The target is an RNase III domain-containing protein from Sporothrix schenckii.

Target sequence: MKAPFSIQQPKDPRRSVWVVNEDPARLDRMYEKLLGPQLARNLPDELKWLAVTHKSFDNGRRGFNTRLAFFGRMILASETTRAIMSRPAAGAADAGQADAALADPYGREPFSHPALDNVDKLSTAQPHDYATPAKLTMLARDVGLPGVVRWKPRMPDNLEGSGITTVMTSTLYAIIGAVALHHGAAAANRIVQERIINYLAQ

Starting nanobody, numbered sequentially along its chain: EVQLVESGGGLVQPGGSLRLSCVGSGRTSKIDLTGWYRQAPGQEPEFLARIFKKGNLFYADSVKGRFTISRDLAKSTVYLQMDYLKPEDTAVYYCNALFKKKDGLAWGQGTQVTVSS

This is the structural model for those sequences.
């Protein structure tokens, strides 16, 4: 399996053209910052490059990360939901509520199971409230993702107007998807909790 | 819009110290978190440190032990104390901040730090 490379050659840096990263060491440093050295070292090079290749690169003629991103977005949403349910109860007037909705005139007890203990927290906090595009883009910048993602902005002089937030967030999703495909769901869940959710929740 | 202004840069000898400040204006009481970056000529921007809303701190390995981020909430100011400075620390230093709701991520203009004899 060969690494996906751009067929667009970098041009003279003094020209007004968009240049993408071709240095594997730069890519590896980003992965190490995001995933830690163990998981980063064990990802195949082909998958590392695929996960950071946006469909705008080479007019979509190369493999790109859209399906990895879809997979990773689902994992992030699921793990964010689990993180909300694992938190202590917080927010308005929940303390000491005698739960009139739980009172039953016939003395029956509501169904209870440990997996359901915190489901009600979802009514006051949603997964997207913790993993907002702005927070995910901040994490992407903190690990150096903008310098290694392969994409073609419509306006090279205006990356924000070209959708860099969407590209950064979809690339983070794709990296999660790549970890899940190669290292398995448990590793992906751990990365999401330890390197993404815990970072964003602080 | 919200604005961030860095200050405290300058010329310093190797082994010296500097303290950078990042001051927010406008709706600064809604700052969620703040961070410091630097960029040397010809290099990619490098993340240095972040202070989160709850006060938790995070440092890049390259500066851990030498740089300290802190804040004064009453002054809406975040600081970067830089000790044992090396010529490799020569760069333009930027702060950014994430503001609550729809204000988004804001950046300062940068302050130059030069470490040389």
């Amino acid at each position: 399996m060969k690494a996906p490379f751009s067929i667009q050659q970098p041009k003279d840096p003094r020209r007004s053209v968009w240049v993408v990263n071709e240095d594997p060491a730069r890519l590896d440093r980003m992965y190490e910052k995001l995933l830690g050295p163990q998981l980063a070292r064990n990802l195949p090079d082909e998958l590392k490059w695929l996960a950071v290749t946006h469909k705008s690169f080479d007019n979509g003629r190369r493999g790109f990360n859209t399906r990895l991103a879809f997979f990773g977005r689902m994992i992030l949403a699921s793990e964010t939901t689990r993180a909300i349910m694992s938190r202590p109860a917080a927010g308005a007037a929940d303390a000491g509520q005698a739960d009139a909705a739980l009172a039953d005139p016939y003395g029956r007890e509501p169904f209870s199971h440990p997996a359901l203990d915190n489901v009600d927290k979802l009514s006051t906090a949603q997964p997207h409230d913790y993993a907002t595009p702005a927070k995910l883009t901040m994490l992407a910048r903190d690990v150096g993702l903008p310098g290694v993602v392969r994409w073609k902005p419509r306006m090279p002089d205006n990356l924000e107007g070209s959708g860099i937030t969407t590209v950064m967030t979809s690339t983070l999703y794709a990296i999660i998807g790549a970890v899940a495909l190669h290292h398995g769901a448990a590793a992906a869940n751990r990365i999401v909790q330890e390197r993404i959710i815990n970072y964003l929740a602080q | 819009e919200v604005q961030l202004v860095e200050s405290g840069g300058g010329l310093v000898q190797p082994g010296g110290s500097l303290r950078l400040s990042c001051v927010g204006s406008g709706r600064t009481s809604k700052i969620d978190l703040t961070g410091w970056y630097r960029q040397a000529p010809g290099q990619e921007p490098e993340f240095l440190a972040r202070i989160f809303k709850k006060g938790n701190l995070f440092y890049a390995d390259s500066v851990k032990g030498r740089f300290t981020i802190s804040r004064d909430l009453a002054k809406s100011t975040v600081y970067l104390q830089m000790d044992y400075l090396k010529p490799e620390d020569t760069a333009v230093y930027y702060c950014n901040a994430l503001f609550k709701k729809k204000d988004g991520l804001a950046w300062g203009q940068g302050t130059q730090v030069t470490v040389s004899s």

None of these binders has been made or assayed, and every structure and outcome is a computed prediction.

## Design 1: F52→Y

The swap F52→Y, in the binder's CDR2, ranks far worse than the starting design, which remains the reference. F52 lies against Y199 and Q202 at the end of the target chain. With tyrosine there, the complex cannot be modelled reliably. The added hydroxyl may need room or a hydrogen-bonding partner that this spot does not provide.

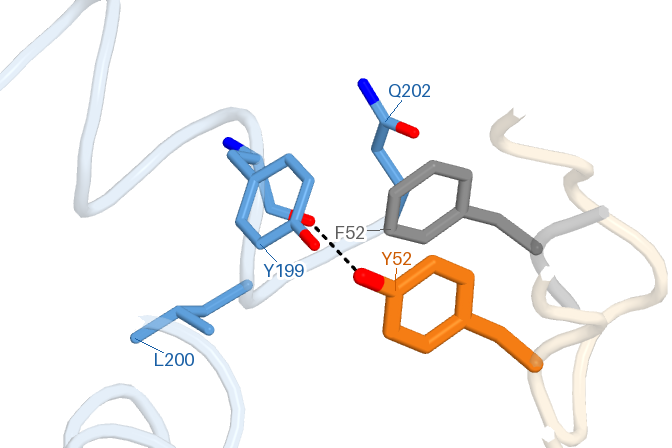
F52→Y beside target Y199, L200 and Q202, with the old side chain in gray, the new one in orange and target residues in blue. Here and below, any dashes link polar atoms that lie close in one sampled model; only those that persist from model to model count as bonds in the text.

## Design 2: L105→I

In CDR3, L105→I is computed to be unfavorable and is set aside. Leucine only grazes target R141, whereas isoleucine settles against target M138. The new contact does not explain the decline. Isoleucine branches closer to the backbone, which might suit the loop less well.

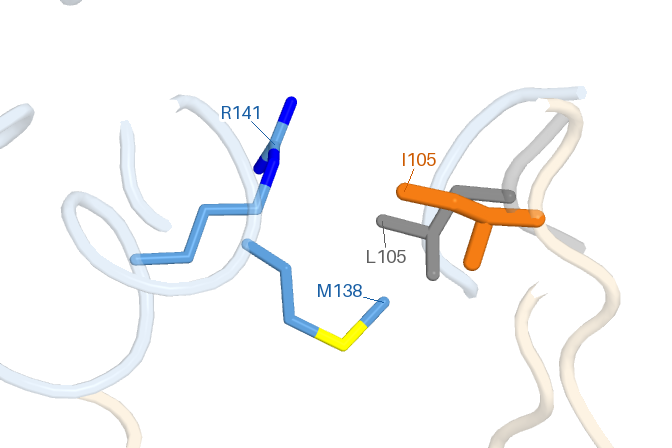
L105→I with target M138 and R141.

## Design 3: F52→H

With F52→H, the design comes out far behind in the prediction, and the reference is unchanged. No dependable binding arrangement emerges to replace the one in which F52 meets target Y199 and Q202. Histidine, like tyrosine, puts polar atoms on a rigid ring, and these may be poorly placed to find partners.

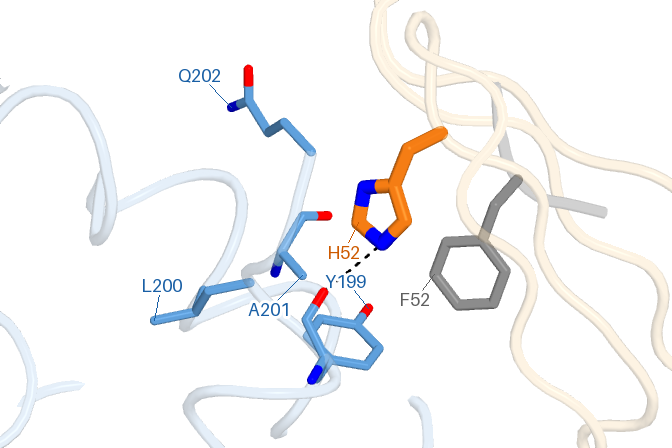
F52→H next to target Y199, L200, A201 and Q202.

## Design 4: R50→Y

Another CDR2 swap, R50→Y, is predicted to bind much more weakly and is discarded. R50 rests against target M138, forms a salt bridge with D142 and hydrogen-bonds to Y199. Tyrosine has neither the positive charge nor the flexible reach of arginine, a plausible reason why the variant finds no convincing position on the target.

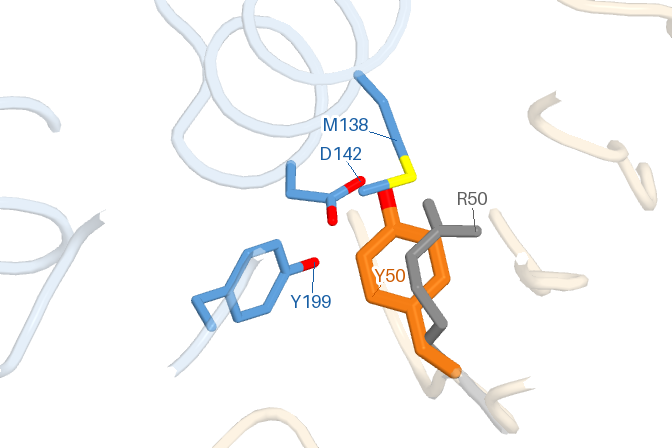
R50→Y laid onto the earlier design's pose, with target M138, D142 and Y199.

## Design 5: L98→Q

The CDR3 swap L98→Q ranks far worse, so leucine stays. L98 lies against the helical target residue K135, while the glutamine variant has no reliable placement. Lysine carries a long hydrocarbon stem beneath its charge, and a nonpolar neighbor probably covers that stem better than an amide does.

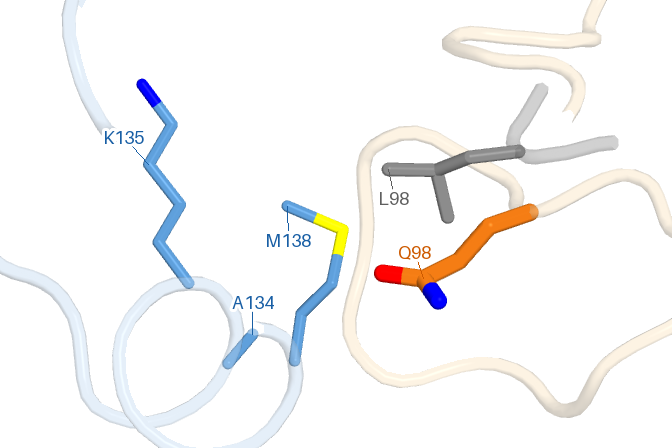
L98→Q near target A134, K135 and M138.

## Design 6: R50→F and L98→Q

Together, R50→F and L98→Q are computed to be strongly unfavorable, and neither is kept. The swaps remove both the charge that pairs with target D142 and the leucine beside target K135, and the binding geometry becomes uncertain. Since L98→Q is very damaging alone, this design says little about phenylalanine at position 50.

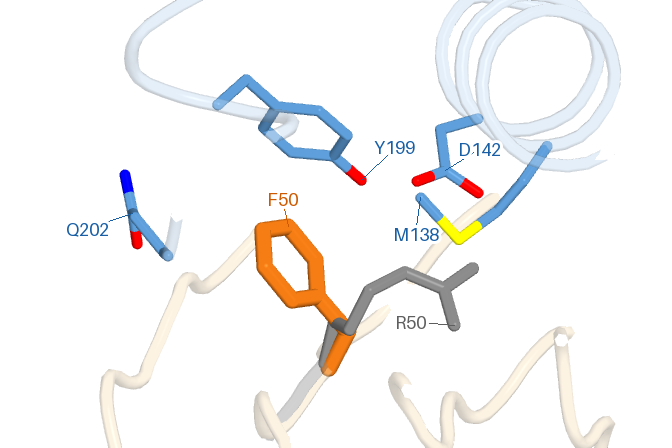
R50→F overlaid on the earlier design's pose, with target M138, D142, Y199 and Q202.

## Design 7: L33→M

With L33→M in CDR1, the modelled interface improves greatly, and this design becomes the reference. Leucine touches target M138; methionine keeps that contact and also reaches Y199. Its longer, unbranched side chain probably adapts better to this hydrophobic surface.

The surroundings shift too. Binder Q39 gains a hydrogen bond to the backbone of target S6, K54 meets Q202, and R50 moves from M138 to lie against Y199. Binder Y37 loses its close fit against D142, and F58 leaves Y199. The benefit may therefore reflect a broader reseating of the nanobody.

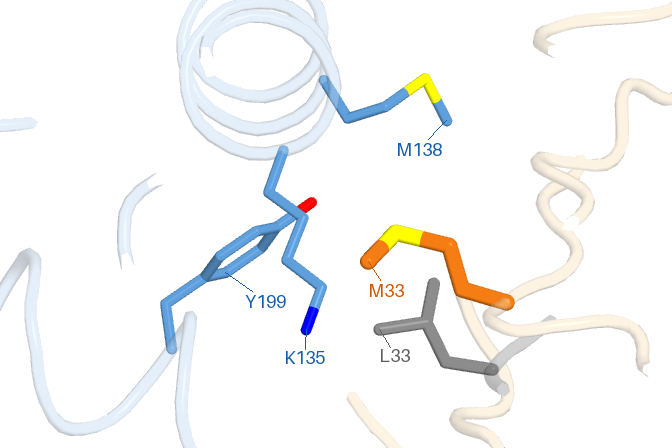
L33→M with target K135, M138 and Y199.

## Design 8: R50→L and K54→A

The CDR2 pair R50→L and K54→A falls far behind in the prediction and is dropped. In the reference, R50 engages target D142 and Y199, and K54 leans on Q202. The variant, with two fewer positive charges, cannot be placed with confidence. Losing the salt bridge to D142 is a likely contributor, but the two swaps cannot be separated.

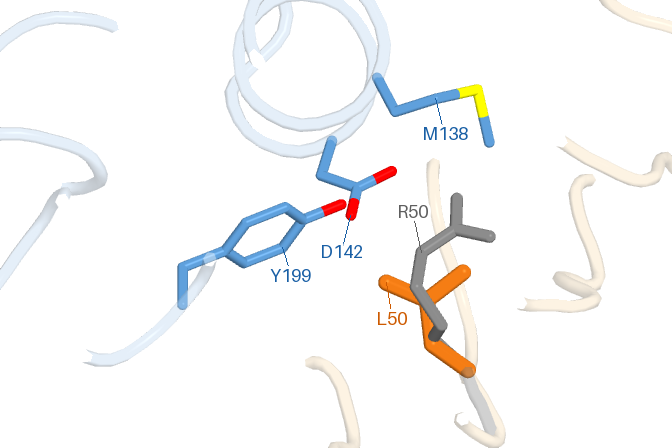
R50→L superposed on the earlier design's pose, with target M138, D142 and Y199.

## Design 9: L105→F

The modelled interface deteriorates sharply with L105→F, leaving the reference as it is. By now L105 touches target M138, and phenylalanine does the same. Binder R50 and L98 also come into contact with M138, but M33 loses Y199 and K54 loses Q202. The bulkier ring may tilt the binder away from the end of the target chain, though the contacts alone do not account for so large a decline.

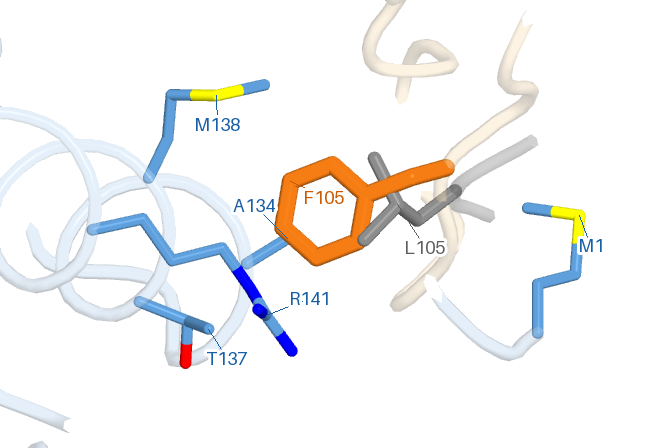
L105→F among target M1, A134, T137, M138 and R141.

## Design 10: G104→A

G104→A, in CDR3, is computed to be favorable and is carried into the new reference. The position itself makes little contact: glycine brushes target M1, and alanine brushes A134. Its neighbor D103, however, now sits against target T132 and hydrogen-bonds to it, and R50 returns to M138. In exchange, binder M33 leaves Y199, Q39 leaves F5, and N56 loses a hydrogen bond to Q202. Alanine restricts the backbone more than glycine, so it may steady the loop in a shape that presents D103 to the target.

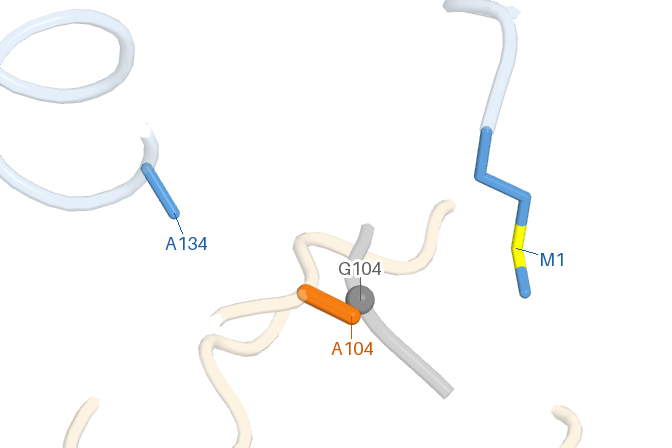
G104→A with target M1 and A134.

## Design 11: R50→H and L105→T

Combining R50→H with L105→T ranks far worse, and both swaps are rejected. In the reference, R50 contacts target M138, D142 and Y199, while L105 only skims M1. No trustworthy complex is obtained for the variant. Histidine is shorter than arginine and mostly neutral, making it a poor partner for D142, but threonine may share the blame, since other swaps at 105 are unfavorable alone.

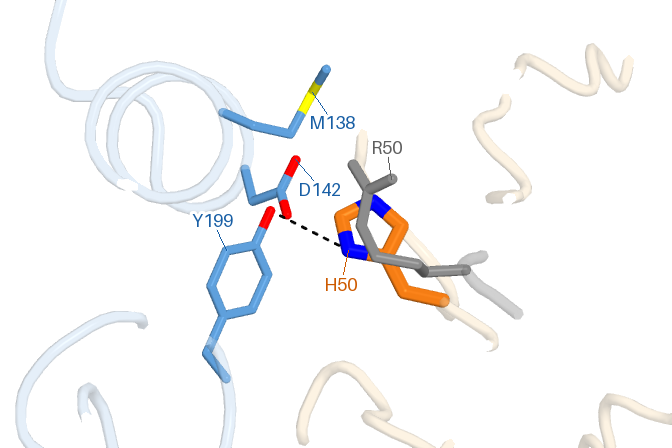
R50→H near target M138, D142 and Y199.

## Design 12: T34→A and L98→F

The design carrying T34→A in CDR1 and L98→F in CDR3 is predicted to bind more tightly and takes over as the reference. Position 34 has no lasting contact with the target before or after. At 98, leucine lies against target A134 and K135, and phenylalanine extends the coverage to M138.

Binder M33 also gains K135, and Y37 gains contact with F5 and a hydrogen bond to the backbone of D142. The salt bridges from binder D32 to target K135 and from E44 to R26 disappear, as does the contact of D103 with A134. Broader nonpolar coverage of the helix is an appealing explanation, but neither swap is examined alone, and A34 could act indirectly.

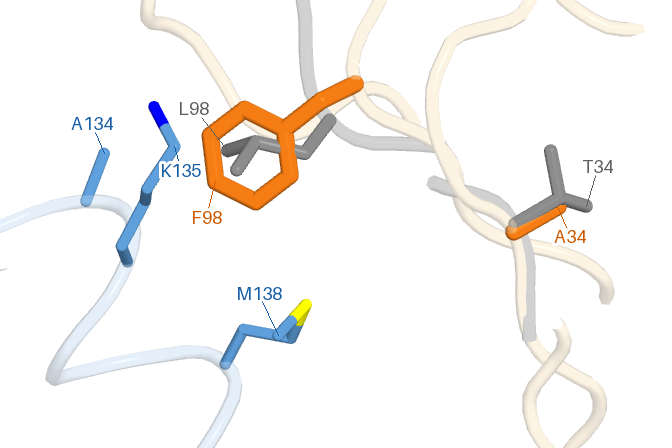
L98→F and T34→A, with target A134, K135 and M138.

## Design 13: A106→M

The CDR3 swap A106→M ranks about level with the reference and is not adopted. Alanine hardly reaches target M1, whereas methionine lies against it, and binder Y37 adds a hydrogen bond to the backbone of R141. Chain ends are often mobile, which may be why extra contact with M1 earns so little.

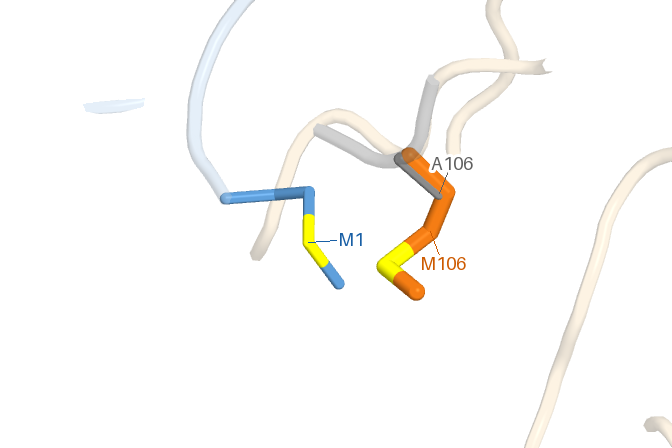
A106→M beside target M1.

## Design 14: R50→K

R50→K is predicted to bind far more weakly, so arginine is retained. Lysine preserves both the contact with target M138 and the salt bridge to D142, and it even touches Y199. Binder Y37, however, loses its contacts with F5 and R141 and its hydrogen bond to the backbone of D142. Positive charge thus appears insufficient. Arginine's broad, flat guanidinium group may hold D142 in a geometry that also lets Y37 engage.

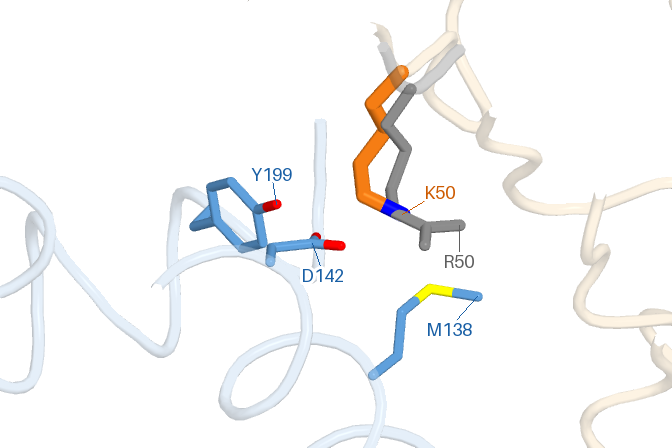
R50→K with target M138, D142 and Y199.

## Design 15: K54→R

The prediction is essentially unchanged by K54→R in CDR2, and the reference keeps its lysine. Both residues lie against target Q202 and form a backbone-to-backbone hydrogen bond with it. That bond does not involve the side chain, which probably helps make these two long, basic residues interchangeable here.

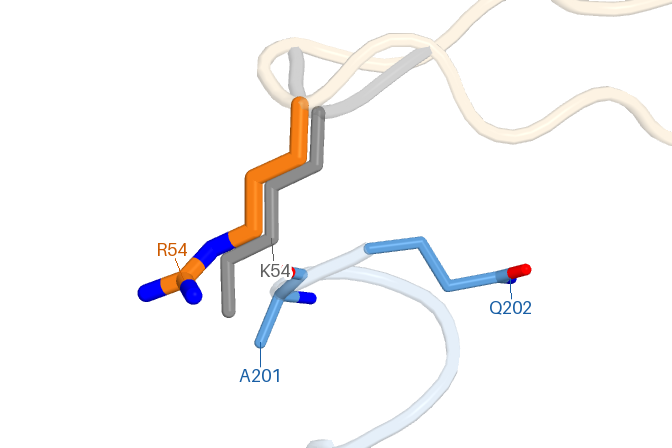
K54→R next to target A201 and Q202.

## Design 16: F58→I

F58→I, also in CDR2, comes out neither ahead nor behind and is not carried forward. Phenylalanine and isoleucine each rest against target Y199. Nonpolar contact seems to be enough at this position, with no evident need for an aromatic ring.

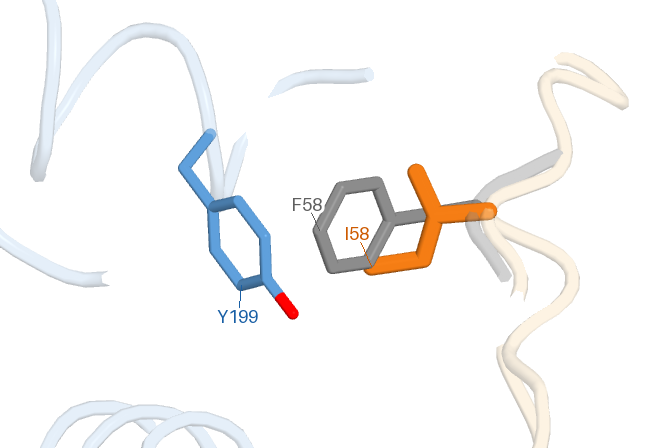
F58→I beside target Y199.

## Design 17: R50→L and D103→V

R50→L paired with D103→V is computed to be highly unfavorable, and the reference stands. Binder R50 pairs with target D142 and touches M138, while D103 hydrogen-bonds to T132 and pairs with K135. The nonpolar replacements can form neither salt bridge, and the model settles on no credible complex. Because every design lacking R50 fares badly, the separate importance of D103 remains unknown.

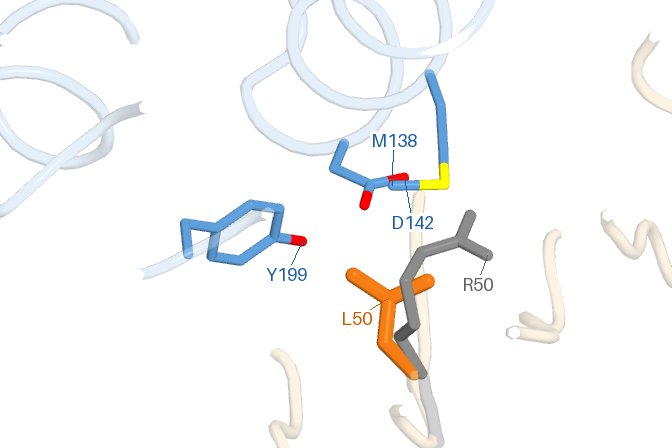
R50→L placed on the earlier design's pose, with target M138, D142 and Y199.

## Design 18: F52→N

F52→N ranks roughly the same as the reference and does not replace it. Where phenylalanine lies against target Y199 and Q202, asparagine hydrogen-bonds to the backbone of N198 and Y199 and touches A201. Binder M33 gains L200, Y37 trades its close fit against R141 for a hydrogen bond to that residue's backbone, and E44 regains its salt bridge to R26. Binder Q39 loses its hold on S6.

The small amide seems to compensate for the missing ring by reaching backbone groups at the end of the helix. Tyrosine and histidine may lack that geometry, although they were tried in the starting design, so the comparison is imperfect.

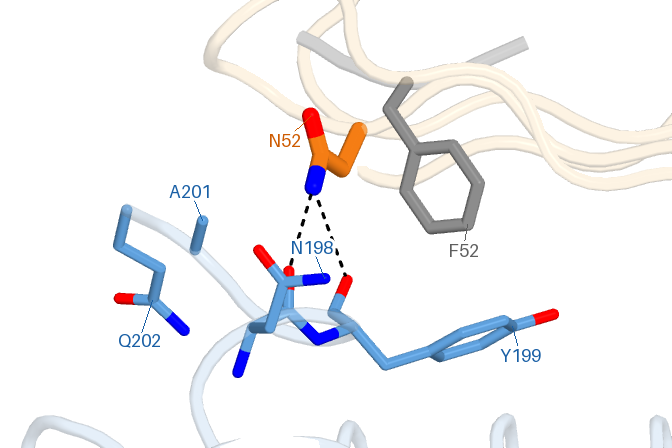
F52→N with target N198, Y199, A201 and Q202.

## What the predictions favor

The best design overall is design 12, which carries L33→M, T34→A, L98→F and G104→A. It ranks far better than the start, and its interface is predicted with confidence.

Final sequence: EVQLVESGGGLVQPGGSLRLSCVGSGRTSKIDMAGWYRQAPGQEPEFLARIFKKGNLFYADSVKGRFTISRDLAKSTVYLQMDYLKPEDTAVYYCNAFFKKKDALAWGQGTQVTVSS

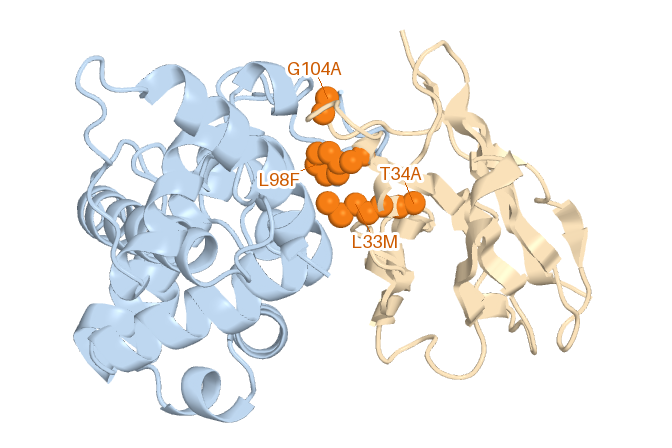
The whole final complex, with the target in pale blue, the binder in pale orange and the side chains that differ from the start as orange spheres.

The predictions favor a binder that covers the target's helical A134, K135 and M138 with nonpolar side chains. Flexible methionine at binder position 33 gives the largest gain. Phenylalanine at 98, introduced with alanine at 34, fits the same pattern, while glutamine at 98 is strongly disfavored. Beside this patch, target D142 calls for arginine at 50, which even lysine cannot replace, with binder Y37 and F47 in support.

In CDR3, alanine is preferred to glycine at 104, and D103 supplies polar contacts to target T132 and K135. Leucine is the best residue tried at 105, ahead of both isoleucine and phenylalanine. The framework residues Y37, Q39, G42, P45, Y94 and W107 meet the target's N-terminal loop, especially F5, but their side-chain preferences are unexplored.

Around target Y199 and Q202 there is more latitude: phenylalanine or asparagine at binder position 52, lysine or arginine at 54, and phenylalanine or isoleucine at 58. Tyrosine and histidine at 52 are best avoided. Throughout, an added contact is no guarantee of tighter predicted binding, and the favored designs are those that cover the M138 helix while leaving R50 and Y37 engaged with D142.